Our target is a cyclic nucleotide-binding domain-containing protein from Chloroflexota, possibly just one domain of it, with this sequence: MFLDNMSVDEPNHWLVTWAYGGETFEMLRSYAEEVRYPARATIFSEGDPSDAMYLIVEGMALVTHIDENGEERTLSIVTEGQSFGEVGLLLGQPRHATIAAGLDMRLLKITPAVLQQLEKDKPGLMLTVYKTLAQTLADQWMRGAPWATKSRKVG

The binder is a nanobody of 125 residues, and it starts out like this: EVQLLESGGGLVQPGGSLRLSCAASGRTFSIAAMGWFRQAPGKGREFVATIYSKSDWTYYGDSVKGRFTISRDNSKNTAYLQMNSLRAEDTAVYYCAALVRTNVDLSDEGNYDYWGQGTQVTVSS

Predicted starting complex, target first:
């Protein structure tokens, strides 16, 4: 219900319940490690083991790729209230992309151990966390689905 | 709803400079980044540059890096593209574009939600 009422035009809409407000965010803060990165620092590289996901409290992250000439290219940005690193963590796969700090950053680092402990201690809140992740991934999938137009001009 | 209006295009000699402006109106608080694409005759749109709405962070296409500078004035909801050392191959229609959703490929025109009408830049001796 809450997420169903938010416009897709609203920045950070799908992270309001666990990033910026209420009991869910404060619970994650009490379990997770807060970490900081200065601008230009690499947070993790493509191919690294997926050992955590991150929630952006302050700053902006860059999704980057090293091209065939060894040059770093920025593919996208991830902003305050969003998360990254969850796909590889959830699938048990290496990092799918390199993530670097675009600005000075404050992050919540959320490990599998943190998620397991939260699941034991606060299963109702952990259900909210999983629902939020599912919504986020579904939105990302819908934007990339073959039948959804990310098009190029037709004609 | 966001509307974008470009200005500043024109005819310039090789080696010259030109400054484009893109004024945004409407729901401008929703804009995460503003950028520029260009389209030469008979070609697809090429990414030129983008600037993040909340900082001075910028990103440039390879063909313009070092010659073009993107900037913004948030009090006027306006982005600027300063084009220096212009070459004949910079001749194109330049389009301002606004990105609302992040975590998408910045160089893919299909990810930009709003577009201006375009302004012609012609570099000719």
């Amino acid at each position: 219900m809450f997420l169903d009422n938010m416009s897709v035009d609203e920045p950070n809409h799908w992270l309001v319940t666990w990033a910026y407000g209420g009991e869910t965010f404060e619970m994650l803060r009490s379990y997770a490690e807060e970490v900081r990165y200065p601008a230009r620092a690499t947070i993790f590289s493509e191919g690294d083991p997926s050992d955590a996901m991150y929630l952006i409290v302050e700053g902006m992250a860059l999704v980057t790729h090293i091209d065939e000439n060894g040059e770093e290219r920025t593919l996208s940005i991830v902003t305050e209230g969003q998360s990254f690193g969850e796909v590889g963590l959830l699938l048990g796969q290496p990092r799918h992309a390199t993530i670097a700090a675009g600005l000075d950053m404050r992050l919540l680092k959320i490990t599998p151990a943190v998620l397991q402990q939260l699941e034991k201690d606060k299963p109702g809140l952990m259900l909210t966390v999983y629902k939020t992740l599912a919504q986020t991934l579904a939105d990302q999938w819908m934007r990339g689905a073959p039948w959804a137009t990310k098009s190029r001009k037709v004609g | 709803e966001v509307q974008l209006l470009e200005s500043g295009g024109g005819l310039v000699q090789p080696g010259g400079s030109l400054r484009l402006s893109c004024a945004a109106s409407g729901r401008t608080f929703s804009i995460a980044a503003m950028g520029w694409f260009r389209q030469a005759p008979g070609k697809g749109r090429e990414f030129v540059a983008t600037i993040y709405s909340k900082s001075d962070w910028t990103y440039y296409g390879d063909s313009v890096k070092g010659r073009f500078t993107i900037s913004r004035d948030n009090s006027k909801n306006t982005a600027y593209l300063q084009m220096n050392s212009l070459r004949a191959e910079d001749t194109a229609v330049y389009y301002c574009a606004a990105l609302v959703r992040t975590n998408v490929d910045l160089s893919d025109e299909g990810n930009y939600d709003y577009w201006g009408q375009g302004t012609q830049v012609t570099v000719s001796s």

I number each chain sequentially as shown, without an antibody numbering scheme. Every structure here is a model, and every statement about binding comes from computation, with no experiment behind it.

The site centres on a strand of the target running from R73 to V78. The nanobody's CDR3 forms backbone hydrogen bonds with it, while CDR2 covers a largely hydrophobic patch made of the target's M60, L62, T74, I77 and L103. Around these, the binder's R27 and D62 form salt bridges with the target's D9 and R73. Edits are always to the binder, and each candidate is built from and compared with the current lead, initially the starting design.

We begin with W57V+N103F+G110T. In CDR2, W57 lies across the target's M60, L62, T74 and I77. In CDR3, N103 bonds backbone to backbone with I77 and rests against V78, while G110 has no steady contact. The result is a large predicted loss, and the model cannot place the nanobody reliably. Valine may be too small to cover what tryptophan did, or phenylalanine may crowd the strand, but the effects cannot be separated.

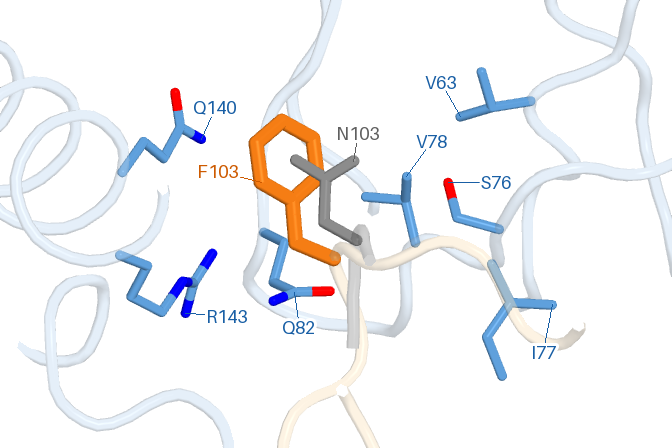
N103F, laid onto the earlier design's pose near the target's I77, V78 and R143, with the old side chain gray, the new one orange and target residues blue. Each close-up shows one of several predicted models, with close polar atoms joined by dashes; the description keeps to bonds found in a majority of the models.

Now take Y59F+G110T+Y114F. Y59, in CDR2, leans on the target's T74 and hydrogen bonds to its backbone; the two CDR3 residues make no regular contact. This candidate shows a large predicted loss, with no trustworthy pose to inspect. My suspicion falls on Y59F, the only edit at a contact, though this combination cannot establish that.

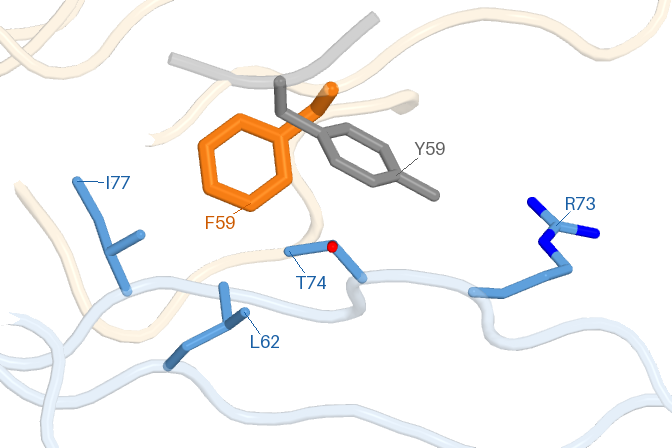
Y59F beside the target's L62, R73, T74 and I77.

What about Y59F alone, at that same contact with T74? Again the predicted loss is large, and the docking is uncertain. Phenylalanine keeps the ring and lacks only the hydroxyl, so the hydrogen bond to the target's backbone is probably what matters. A single polar group can help fix the position of a whole loop.

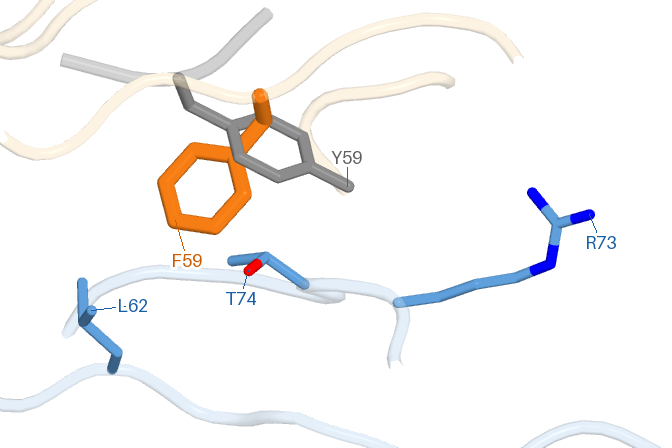
Y59F with the target's L62, R73 and T74.

Over in CDR1, F29S replaces a residue with no steady hold on the target. It brings a large predicted loss, and no convincing complex emerges. The contacts don't explain this. A phenylalanine here often tucks into the nanobody itself, so serine may leave the loop poorly supported.

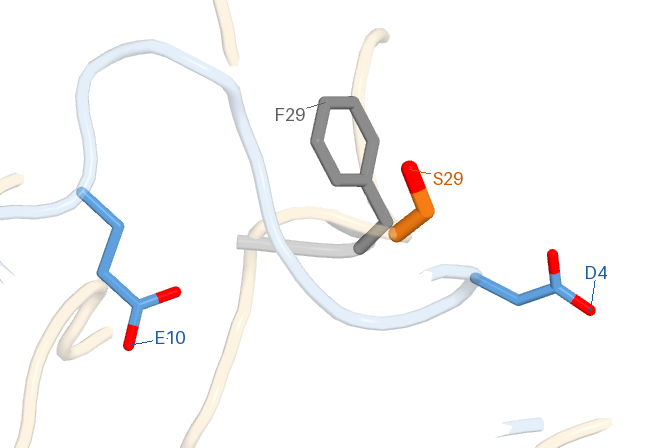
F29S, with the target's D4 and E10.

The next edit is Y52M, in CDR2, where the tyrosine sits against the target's M60, I77 and T79. We get a large predicted loss and an unresolved binding mode. Methionine is hydrophobic too, but slim and flexible, which suggests that this patch prefers the broad, rigid face of a ring.

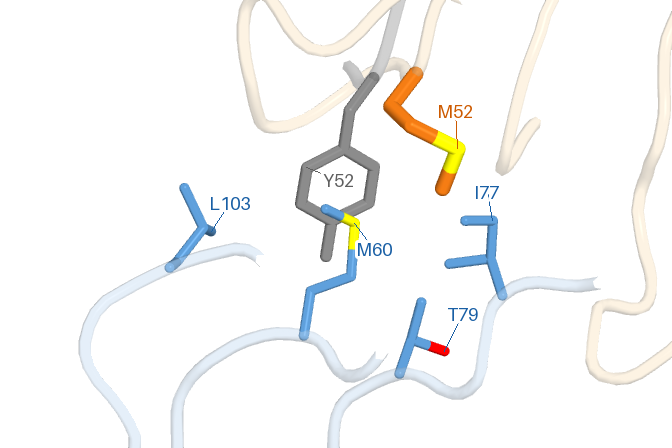
Y52M among the target's M60, I77, T79 and L103.

S55M changes a small CDR2 residue that touches the target's L103. The predicted loss is large, and the model settles on no clear placement. Methionine beside leucine sounds like a good match, but there may be no room for it, or the turn of the loop may depend on serine.

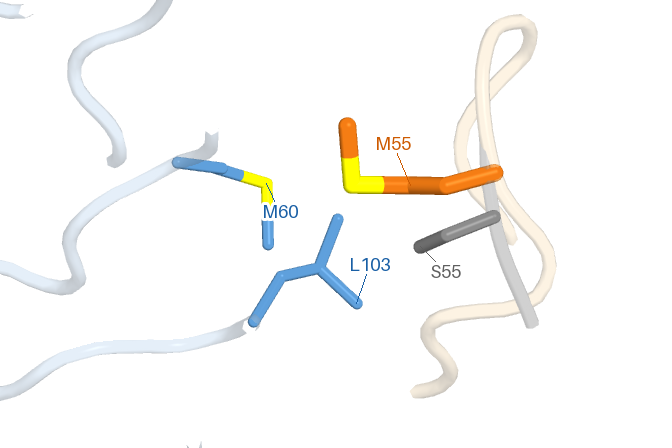
S55M next to the target's M60 and L103.

Consider Y52N+Y59S+L106H. The tyrosines meet the M60 patch and T74, as we have seen, and L106 in CDR3 pairs its backbone with the target's L75 while lying against S76. Together they give a large predicted loss, without a dependable pose. Both tyrosines have already proved sensitive to single edits, so replacing them could be enough, and we learn little about histidine at 106.

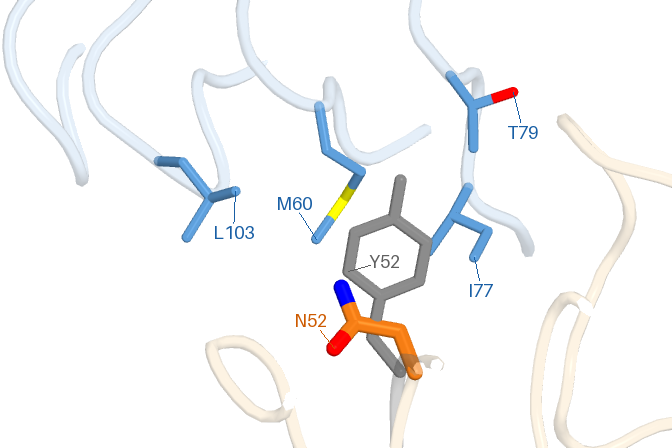
Y52N, laid onto the earlier design's pose, with the target's M60, I77, T79 and L103.

Then comes Y59F+T102L+D105T. Y59 supplies the bond to T74. In CDR3, T102 nestles against the target's I77 and T79 and hydrogen bonds to Q82, while D105 only grazes L75 and S76. Here too we see a large predicted loss, and the complex is too uncertain to read. Leucine cannot make threonine's side-chain hydrogen bond, but Y59F does comparable damage by itself, so neither CDR3 edit can be judged.

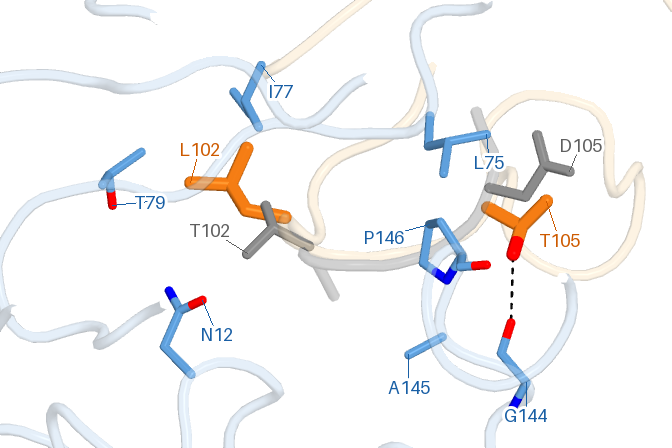
D105T and T102L near the target's L75, I77, T79 and P146.

T58S removes a methyl group between W57 and Y59, from a residue with no consistent target contact. This is a predicted gain, and the candidate becomes the current lead. Serine makes no steady contact either, so the interface offers no direct explanation. Perhaps losing the branch lets its neighbours settle more comfortably.

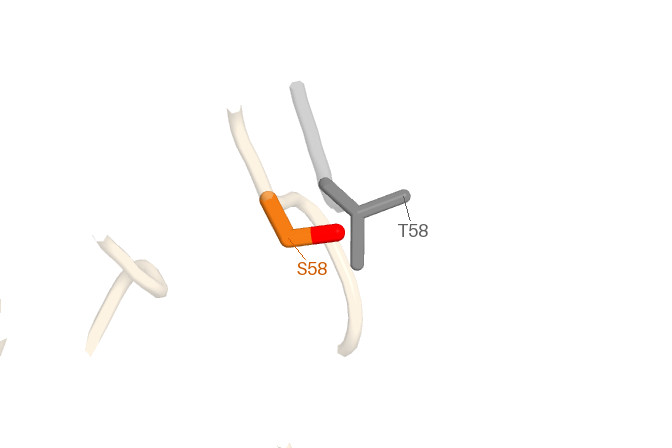
T58S, with no target residue close enough to be drawn.

With S58 in place, we try T102Q+D105L+E109Q. T102 holds I77, T79 and Q82, D105 skims L75 and S76, and E109 has no regular partner. A large predicted loss follows, so the current lead stays. The pose shifts: L105 settles on the target's L75 and the binder's S30 reaches D9, but Q102 merely rests against Q82, losing the hydrogen bond and the packing on I77 and T79. Glutamine may be too long for this spot, although its effect is not isolated.

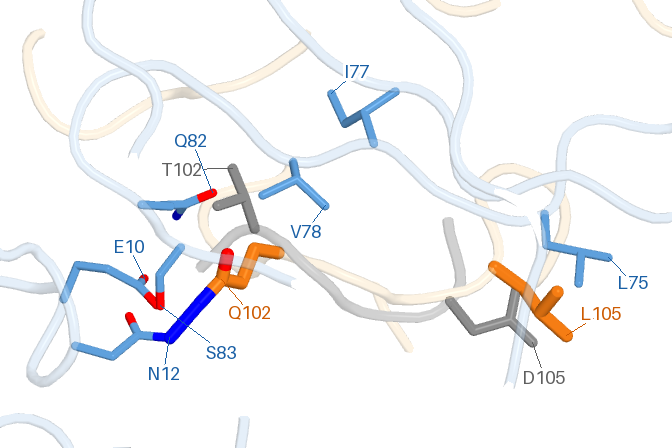
T102Q and D105L with the target's L75, I77, V78 and Q82.

N103G strips the side chain from the residue that pairs with I77 and touches V78. Predicted binding is essentially unchanged, and we keep the current lead. Glycine loses V78 but retains the backbone bond to I77. This position seems to work mainly through its backbone, though that need not mean it has room for a bulky residue.

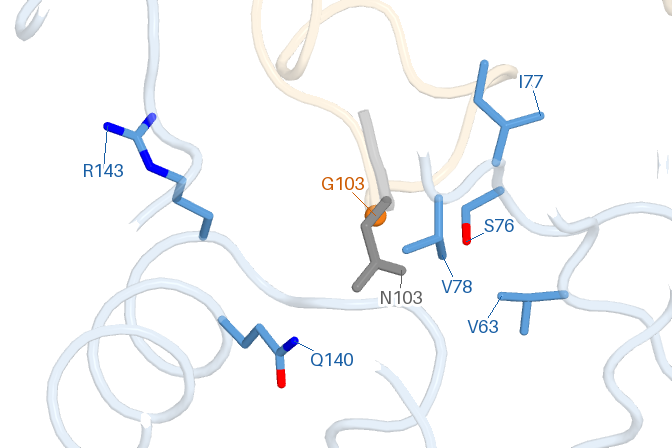
N103G beside the target's S76, I77 and V78.

G110Y puts a ring where CDR3 has no steady contact. There is no appreciable predicted gain or loss, and the edit is not carried forward. The tyrosine does lie against the target's R152, but that residue is near the end of the chain and may be too mobile to offer much.

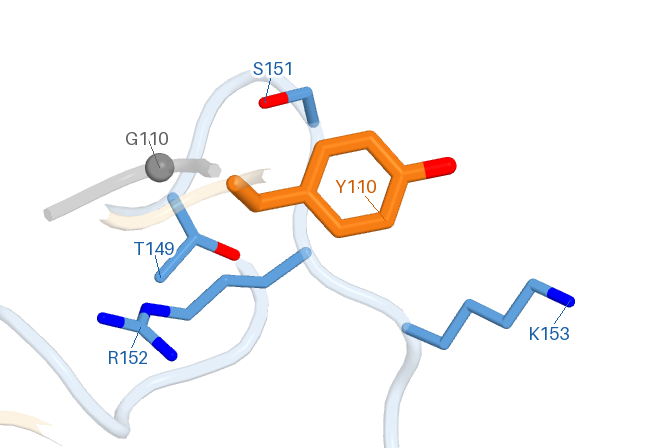
G110Y near the target's T149, S151, R152 and K153.

In D108R+G110N+Y114F, all within CDR3, D108 brushes the target's K153, and the other two have no lasting contact. The prediction stays about level, leaving the current lead in place. None of the new residues engages the target steadily, although the binder's R101 picks up a salt bridge with the target's D139. Tolerating even a charge reversal suggests that this stretch contributes little directly.

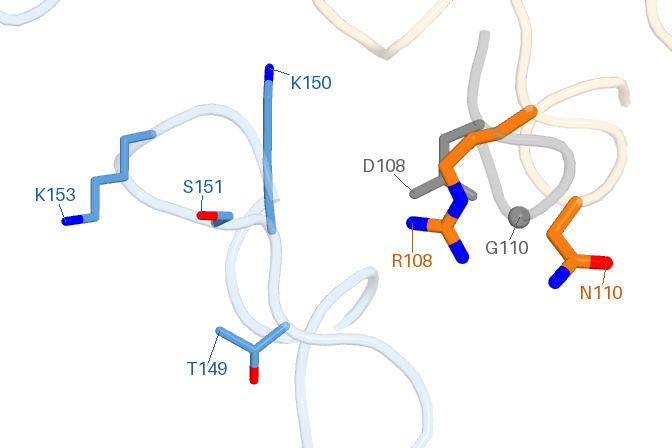
D108R and G110N with the target's T149, K150, S151 and K153.

Now D105L appears alone, replacing the aspartate that lightly touches L75 and S76. It yields a predicted gain and joins T58S in the current lead. The leucine packs against the target's L75, and a nonpolar side chain plausibly suits that neighbour better than a charge that prefers water. This also points to T102Q or E109Q, or to the combination, as the source of the earlier loss.

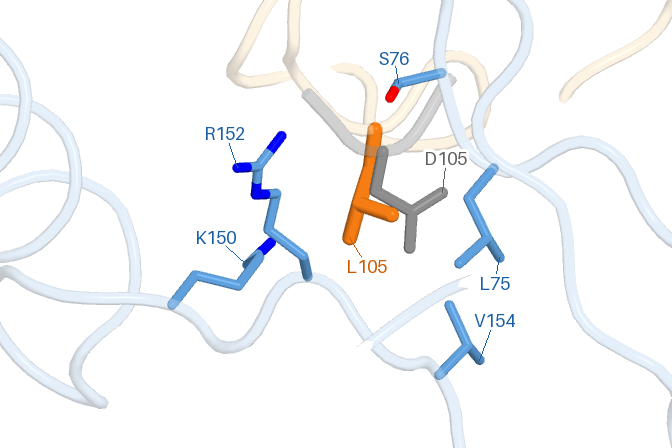
D105L with the target's L75, S76 and R152.

A33N+S53T+S107E makes an edit in each CDR, all at residues without steady target contacts. The outcome is a predicted gain, and these edits enter the current lead. The pose shifts and N33 just reaches the target's I77, while T53 and E107 have no consistent partner. The contacts explain little; the loops may simply seat better, and no single edit can take the credit.

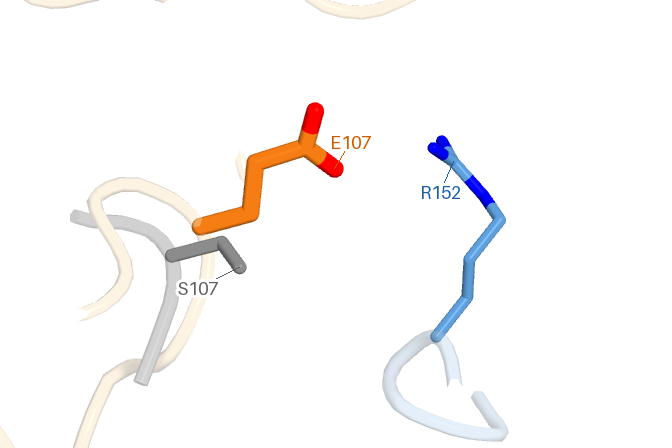
S107E near the target's R152.

That candidate is the best overall. It carries A33N+S53T+T58S+D105L+S107E, with a large predicted gain over the start and a confidently modelled interface. Its sequence is: EVQLLESGGGLVQPGGSLRLSCAASGRTFSIANMGWFRQAPGKGREFVATIYTKSDWSYYGDSVKGRFTISRDNSKNTAYLQMNSLRAEDTAVYYCAALVRTNVLLEDEGNYDYWGQGTQVTVSS

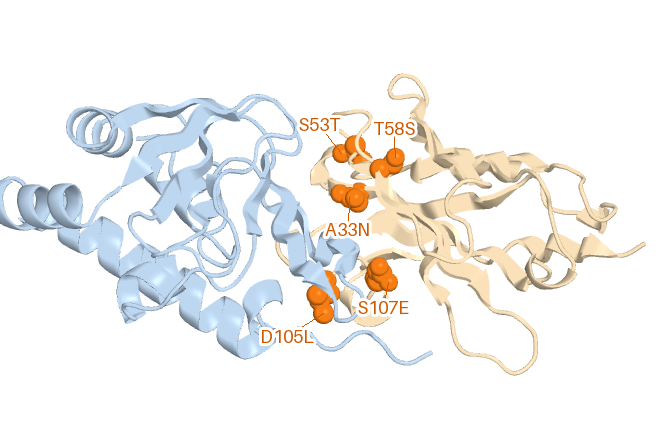
The whole final complex, with the target pale blue, the binder pale orange and the side chains that differ from the start as orange spheres.

So what does this target want? In CDR2, the predictions favor aromatic rings over the hydrophobic patch: Y52 on the target's M60, I77, T79 and L103, and W57 on M60, L62, T74 and I77, though W57 is never edited alone. They favor tyrosine at 59, with its hydroxyl available to the backbone of T74, and small serines at 55 and 58. The framework's D62 keeps its salt bridge with R73.

In CDR3, they favor backbone pairing from positions 103 and 106 to the target's I77 and L75, with the side chain at 103 apparently dispensable. Position 102 appears to suit a short polar residue, as threonine ends up hydrogen bonded to T79 and Q82. Position 105 does better with leucine, which in the final model meets L75 and P146. The binder's R101 pairs with D139, despite lying close to the like-charged R143.

The predictions argue against dropping the hydroxyl at 59, giving up the ring at 52, putting a long side chain at 55, or shrinking F29 to serine, and they show little reward for the edits tried at 108, 110 and 114. They favor preserving the aromatic and hydrogen-bonded core, adding hydrophobic contact beside the target's L75, and making modest adjustments to the surrounding loops.